# Side-chain substitutions in a minibinder against a fibronectin type III-like domain protein

The target was a fibronectin type III-like domain-containing protein from *Rhizobium rhizogenes*. Its site consisted mainly of strands and loops, where aromatic and aliphatic side chains lay among charged ones.

Target sequence: MAYREGIYVGYRHHDKRDIAPLFPFGFGLSFTSFEWGEPKASSAVMGTDGVSVALTVTNTGERAGSDLVQLYVRPLGTSVDRPDKELRAFVKVRLDPGQSADVHLSVTPRDLSYFDVDAKAFIAPAGNYELLVAANTSEAHRAIPISLTKDYVAPVAK

The starting design was a helical minibinder of 87 residues that met this surface chiefly through its first two helices.

Starting sequence: MSRKERYQLIYNYAKQGAIEGAAEEGKSLEQAYKRGLKALEIVDDILEGNSDEPVEELKEKLRKLLQEEIAKEVMKLLEEDEEEEKQ

A model of the two together, with the target as the first chain:
Amino acid sequence: MAYREGIYVGYRHHDKRDIAPLFPFGFGLSFTSFEWGEPKASSAVMGTDGVSVALTVTNTGERAGSDLVQLYVRPLGTSVDRPDKELRAFVKVRLDPGQSADVHLSVTPRDLSYFDVDAKAFIAPAGNYELLVAANTSEAHRAIPISLTKDYVAPVAK
Amino acid sequence: MSRKERYQLIYNYAKQGAIEGAAEEGKSLEQAYKRGLKALEIVDDILEGNSDEPVEELKEKLRKLLQEEIAKEVMKLLEEDEEEEKQ
Repeated sequence: MAYREGIYVGYRHHDKRDIAPLFPFGFGLSFTSFEWGEPKASSAVMGTDGVSVALTVTNTGERAGSDLVQLYVRPLGTSVDRPDKELRAFVKVRLDPGQSADVHLSVTPRDLSYFDVDAKAFIAPAGNYELLVAANTSEAHRAIPISLTKDYVAPVAK
Repeated sequence: MSRKERYQLIYNYAKQGAIEGAAEEGKSLEQAYKRGLKALEIVDDILEGNSDEPVEELKEKLRKLLQEEIAKEVMKLLEEDEEEEKQ
């Protein structure tokens, strides 16, 4: 059994990782610059009410502009065939020069879930996940480990 | 790849592609989630035969909802499923 670079344990397909655009087209052409603070989750442990992720975004340039803050969910240790990371929250923030704003992104157990064909349900197993936070104007993402305490199961009606 | 694994990928990439497509179009998060659910319904119609619409029309509706790169992968997976059904 062979590991592939950056792949999840136990998987058998080789092209799962290549569908993961981080930045919408065109947004990296801002005529201003942004600085963002370290993203923080309201808790490292997610219960049924979820968590919030917050960060401060500042326009450090001399012109007004917009930045898109994106949050992806990445399951850890799962063997289910799903995308390596999944966009689950985003917010566009428009700032004047020198302006800062607190940005909040809500994440719930539903946001951690995948669709299970056998169960006909959205399922997020209890366990470890990463919340990956990225902004248009940053090449780096920040990873926030989170633990889901209880299985989430939401059957699809019909 | 097993049929179950292919189905798991098709459903979940379609949901992801719809959410990313909406984000690229500047839609709200609520609109992106609604698009994700619509994409799942269309996939279910294609794979389970729950619709009177021709499959090719359903595929075109699906393609229009998805982020372009993800749409290409979903269509490829759907074509692979059809070819294996004929064997």

Every structure and effect reported here was computationally predicted rather than measured. Each variant was built on, and compared with, the best design so far, termed the current lead. Substitutions always refer to the binder.

## 1. Q8→A and Y11→E

In helix 1, Q8 hydrogen-bonded to the backbone of target F115 and V117, while Y11 rested against both residues. With Q8→A and Y11→E together, the predicted binding outlook was strongly negative. No reliable pose emerged, possibly because hydrogen bonding and aromatic packing were removed at once.

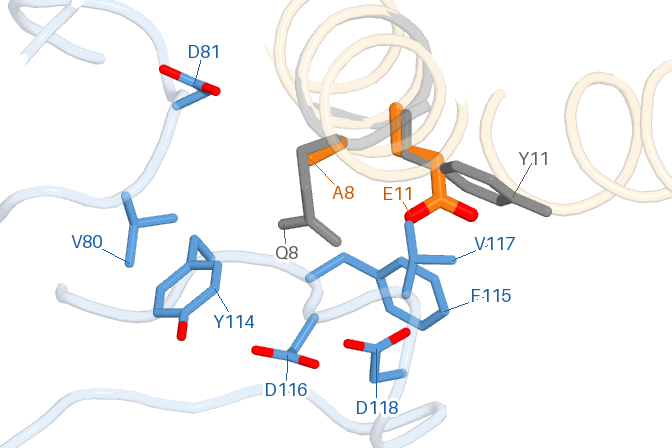
Q8→A and Y11→E are overlaid on the earlier pose, with old side chains gray, new ones orange, and target residues including F115 and V117 blue. Only one of the repeated predictions is pictured each time, with dashes for its possible hydrogen bonds; some don't hold up in repeat predictions, and the text doesn't count them.

## 2. Y7→W and N12→W

Binder Y7 touched target V117, and N12 hydrogen-bonded to the backbone of target F115. With tryptophan at both positions, the complex was expected to be far less stable, so the starting design remained the current lead. The variant could not be placed confidently. Crowding was plausible, but this pair alone could not show which substitution was responsible.

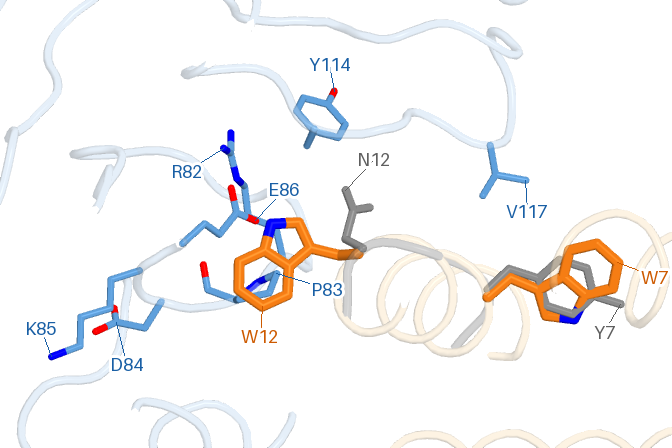
Y7→W and N12→W are overlaid on the earlier pose near target P83, Y114 and V117.

## 3. Y7→W

Y7→W alone enlarged the ring lying against target V117. This variant was predicted to be a much stronger binder and became the current lead. W7 met the same valine in a shifted pose. The broader indole may have covered it better, although the contacts did not explain so large a gain.

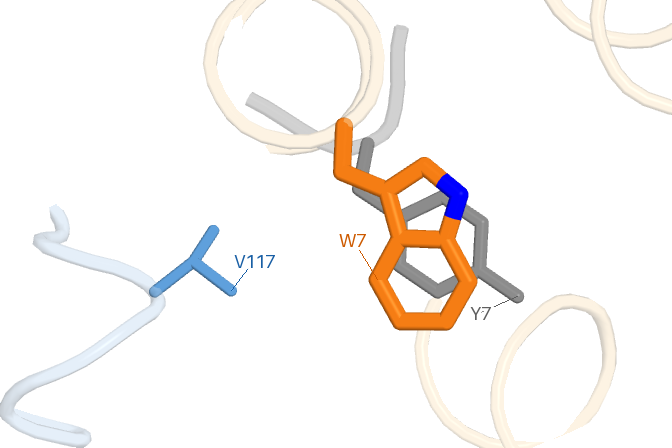
Y7→W is shown beside target V117.

## 4. E5→R

E5→R reversed the charge of a helix 1 residue that lay close to the likewise negative target D81. The predicted outcome was a large gain of affinity, and the substitution was carried forward alongside W7. R5 lay against D81 and formed a salt bridge with it. The pose moved, parting W7 from target V117 and breaking the hydrogen bond from binder Y33 to target D111, but turning repulsion into attraction apparently outweighed both losses.

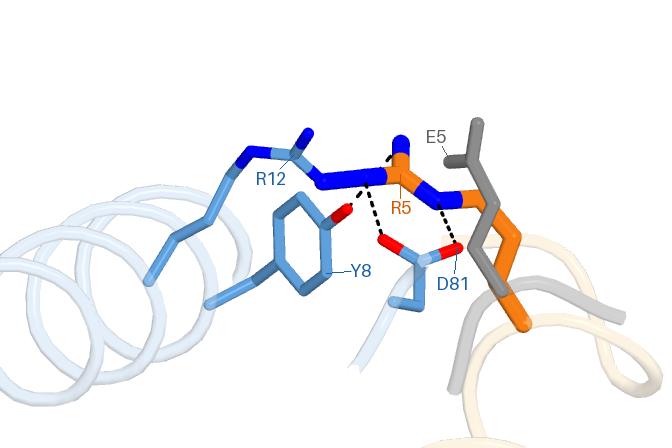
E5→R is shown with target Y8, R12 and D81.

## 5. L29→W and E73→Q

L29 in helix 2 contacted target A89 and F90, whereas E73 in helix 4 had no consistent partner in the current lead. Applied together, L29→W and E73→Q were predicted to be detrimental to binding and were dropped. In an altered pose, W29 additionally reached target R88, and Q73 grazed target D18. These added contacts did not account for the decline.

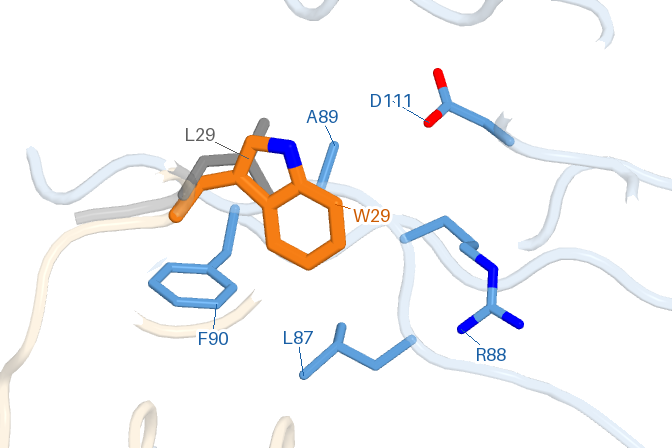
L29→W is shown with target R88, A89 and F90.

## 6. N12→W

N12→W, now made separately, removed the small amide bonded to the backbone of target F115. Severe impairment of binding was predicted. No dependable pose was found, suggesting that an indole could neither fit this space nor reproduce the hydrogen bond. The same problem probably affected variant 2.

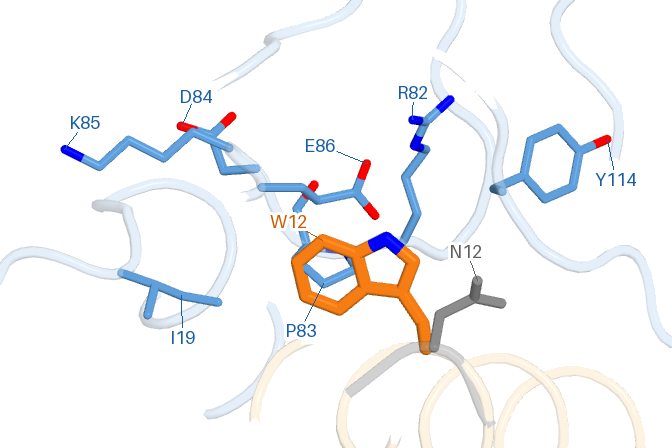
N12→W is overlaid on the earlier pose among target P83, E86 and Y114.

## 7. E73→R

E73→R reversed a charge in helix 4 that had no lasting contact with the target. The computed binding outlook was about neutral, and the current lead was retained. R73 also found no stable partner, suggesting a peripheral position. A shift in pose let binder Y33 hydrogen-bond to target D111 and the R88 backbone, without net benefit.

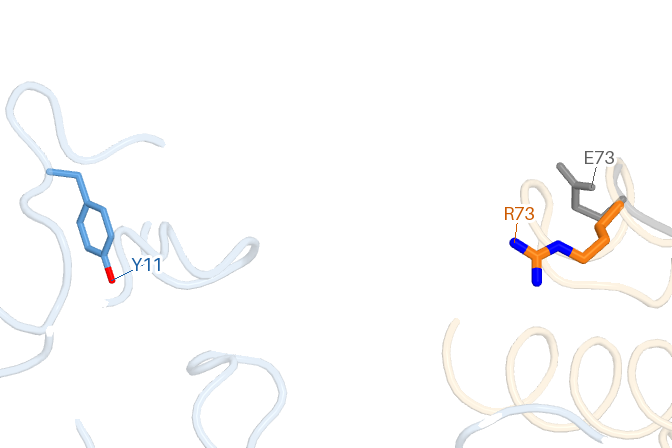
E73→R is shown with target Y11.

## 8. Y13→P and K27→E

Binder Y13 lay against target Y11 and P83, while the loop residue K27 only brushed target F90. Once the binder acquired Y13→P and K27→E, the modelled complex was much less stable. Its arrangement was uncertain. Proline lacks a backbone amide hydrogen and may have distorted helix 1, though its effect was not separated from that of K27→E.

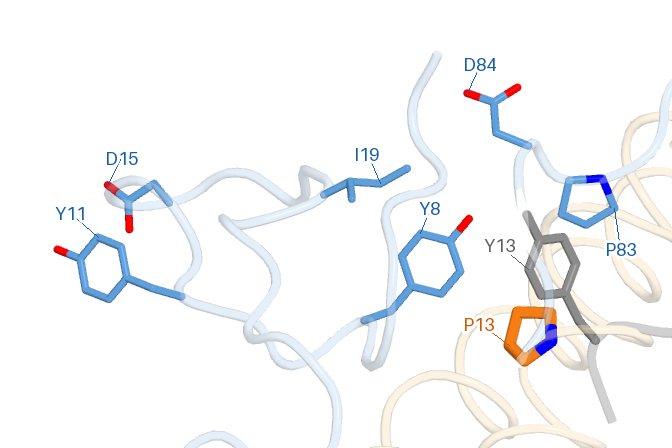
Y13→P is shown with target Y11, I19 and P83.

## 9. D44→I

D44→I replaced a helix 2 carboxylate that formed a salt bridge with target K120. The variant was predicted to be a much weaker binder than the current lead. I44 made no persistent contact, the pose changed, and binder Q16 and I19 lost their packing against target L87. The salt bridge may therefore have helped to position the whole binder.

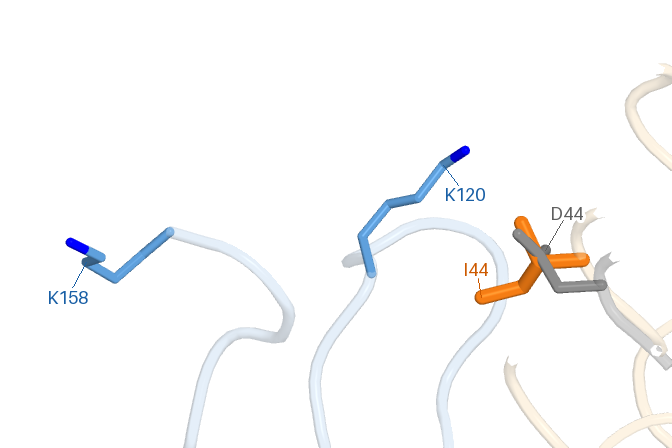
D44→I is shown with target K120 and K158.

## 10. R5→W and N12→L

R5→W removed the charge paired with target D81, and N12→L removed the amide bonded to the target F115 backbone. The predicted outcome was a large loss of affinity. No trustworthy pose remained. Leucine is close to asparagine in size but its side chain cannot hydrogen-bond, so lost polar interactions at either position could have been responsible.

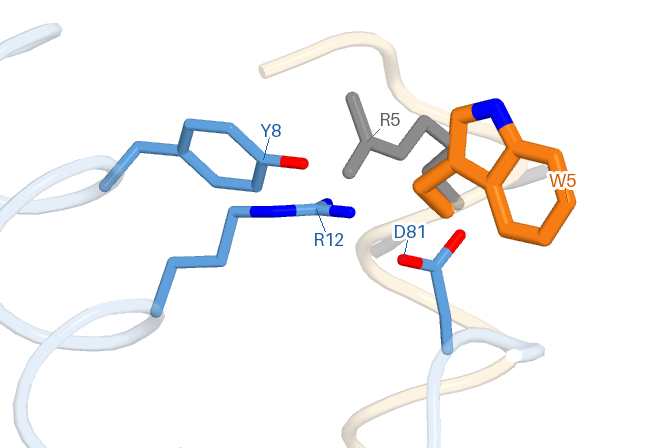
R5→W is overlaid on the earlier pose near target Y8, R12 and D81.

## 11. Y11→L

Y11→L exchanged the ring resting on target F115 and V117 for a smaller, branched side chain. Applied to the current lead, it was predicted to be highly detrimental to binding. The binder could not be positioned reliably, which suggested that hydrophobicity alone was insufficient and that tyrosine's shape, reach or hydroxyl mattered.

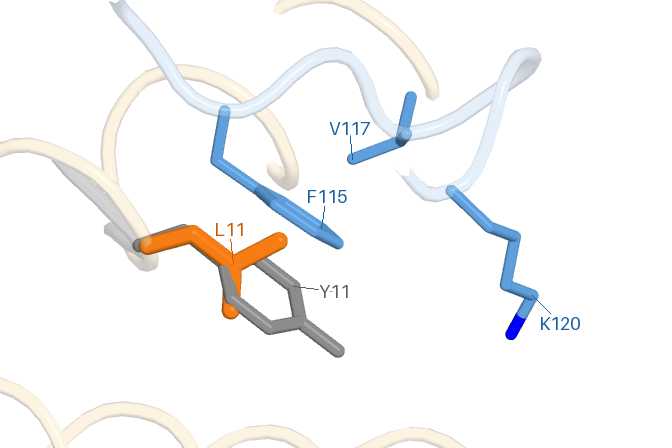
Y11→L is shown with target F115, V117 and K120.

## 12. R5→L and L37→H

R5 paired with target D81, and L37 in helix 2 contacted target F122. For R5→L with L37→H, the prediction was a marked impairment of binding. L5 still touched D81 but offered no salt bridge, and H37 lost steady contact with the target. Either loss could have outweighed the contacts recovered elsewhere, including that of W7 with target V117.

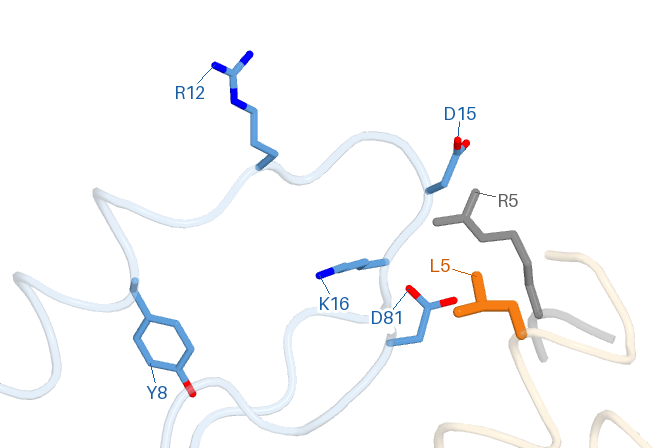
R5→L is shown with target R12, D15, K16 and D81.

## 13. Q16→F

Q16 in helix 1 lay against target E86 and L87, hydrogen-bonding to the L87 backbone and to target R88. The modelled binding outlook for Q16→F was strongly negative. No convincing pose was obtained, probably because the bulkier phenyl ring could supply neither hydrogen bond.

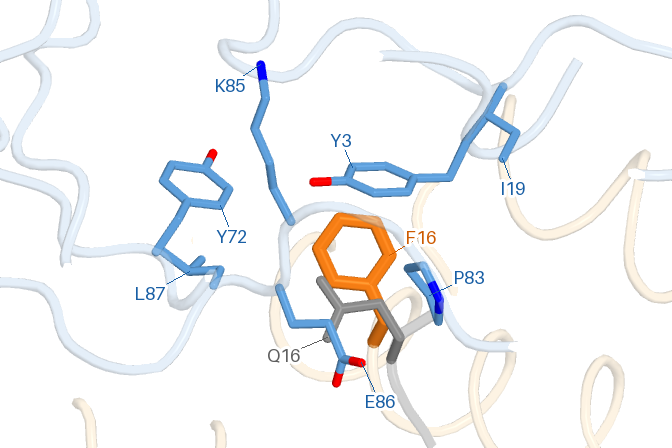
Q16→F is shown with target Y72, E86 and L87.

## 14. K15→R and L40→V

K15 in helix 1 and L40 in helix 2 both touched target F122, with K15 also near the positive target R88. With K15→R and L40→V, the complex was expected to be more stable, and both entered the current lead.

In a shifted pose, R15 kept those neighbours and added hydrogen bonds to the backbone and side chain of target S113. V40 contacted target F115 as well as F122. Binder W7 regained target V117, and binder Y11 hydrogen-bonded to target K120. Arginine's extra hydrogen-bond donors and valine's compactness may both have helped, but neither substitution was tested alone.

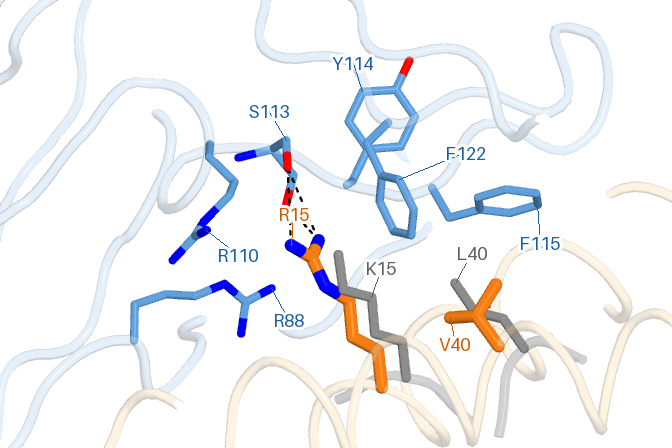
K15→R and L40→V are shown with target R88, S113, F115 and F122.

## 15. R15→W and E48→A

R15→W replaced the arginine bonded to target S113, while E48→A removed a helix 2 salt bridge to target K120. This variant was predicted to bind far more weakly than the current lead. W15 lay against target R88 and F122 without bonding to S113, and A48 had no steady partner. Binder Y11 also lost its bond to K120. The new packing apparently could not compensate for these polar losses.

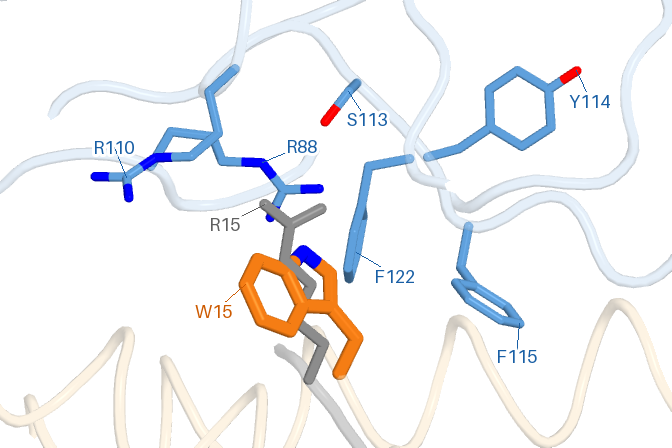
R15→W is shown with target R88, S113 and F122.

## 16. R15→D and V40→Y

R15 engaged target S113 and F122, and V40 touched target F115 and F122. For R15→D with V40→Y, the predicted outcome was a large loss of affinity. The pose shifted, with D15 forming a salt bridge to target R88 and Y40 meeting target F115 and V156. Neither retained F122, and the S113 bonds disappeared, which probably cost more than the new charge pair supplied.

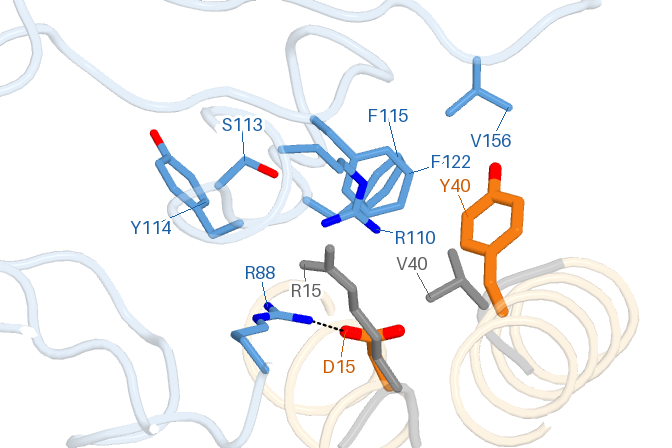
R15→D and V40→Y are shown with target R88, F115, F122 and V156.

## The final design and the preferences of the site

Variant 14 was the best design overall. It carried E5→R, Y7→W, K15→R and L40→V, and was predicted to bind far better than the starting design, with a confidently modelled interface.

Final sequence: MSRKRRWQLIYNYARQGAIEGAAEEGKSLEQAYKRGLKAVEIVDDILEGNSDEPVEELKEKLRKLLQEEIAKEVMKLLEEDEEEEKQ

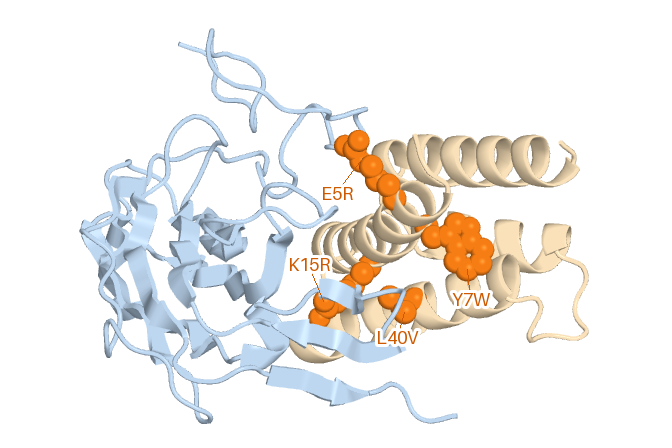
The final complex is shown with the target pale blue, the binder pale orange, and side chains differing from the start as orange spheres.

Helix 1 carried much of the interface. The predictions favored arginine at binder position 5 opposite target D81, tryptophan at 7 beside target V117, and tyrosine at 11 against target F115 and V117. They also favored keeping the amides Q8, N12 and Q16, which bonded to the target backbone, although Q8 was never varied alone and Q16 was not among the final contacts.

Around target F122, the preferred combination was arginine at binder position 15, reaching target S113, with aliphatic leucine at 37 and valine at 40. Acidic residues at 44 and 48 complemented target K120. Of these five positions, only 44 was tested in isolation.

The predictions argued against replacing hydrogen-bonding or salt-bridging side chains with hydrophobic ones, against giving up the ring of binder Y11 and, less certainly, against proline within helix 1. Added bulk was favored at position 7, but not where it displaced a polar interaction.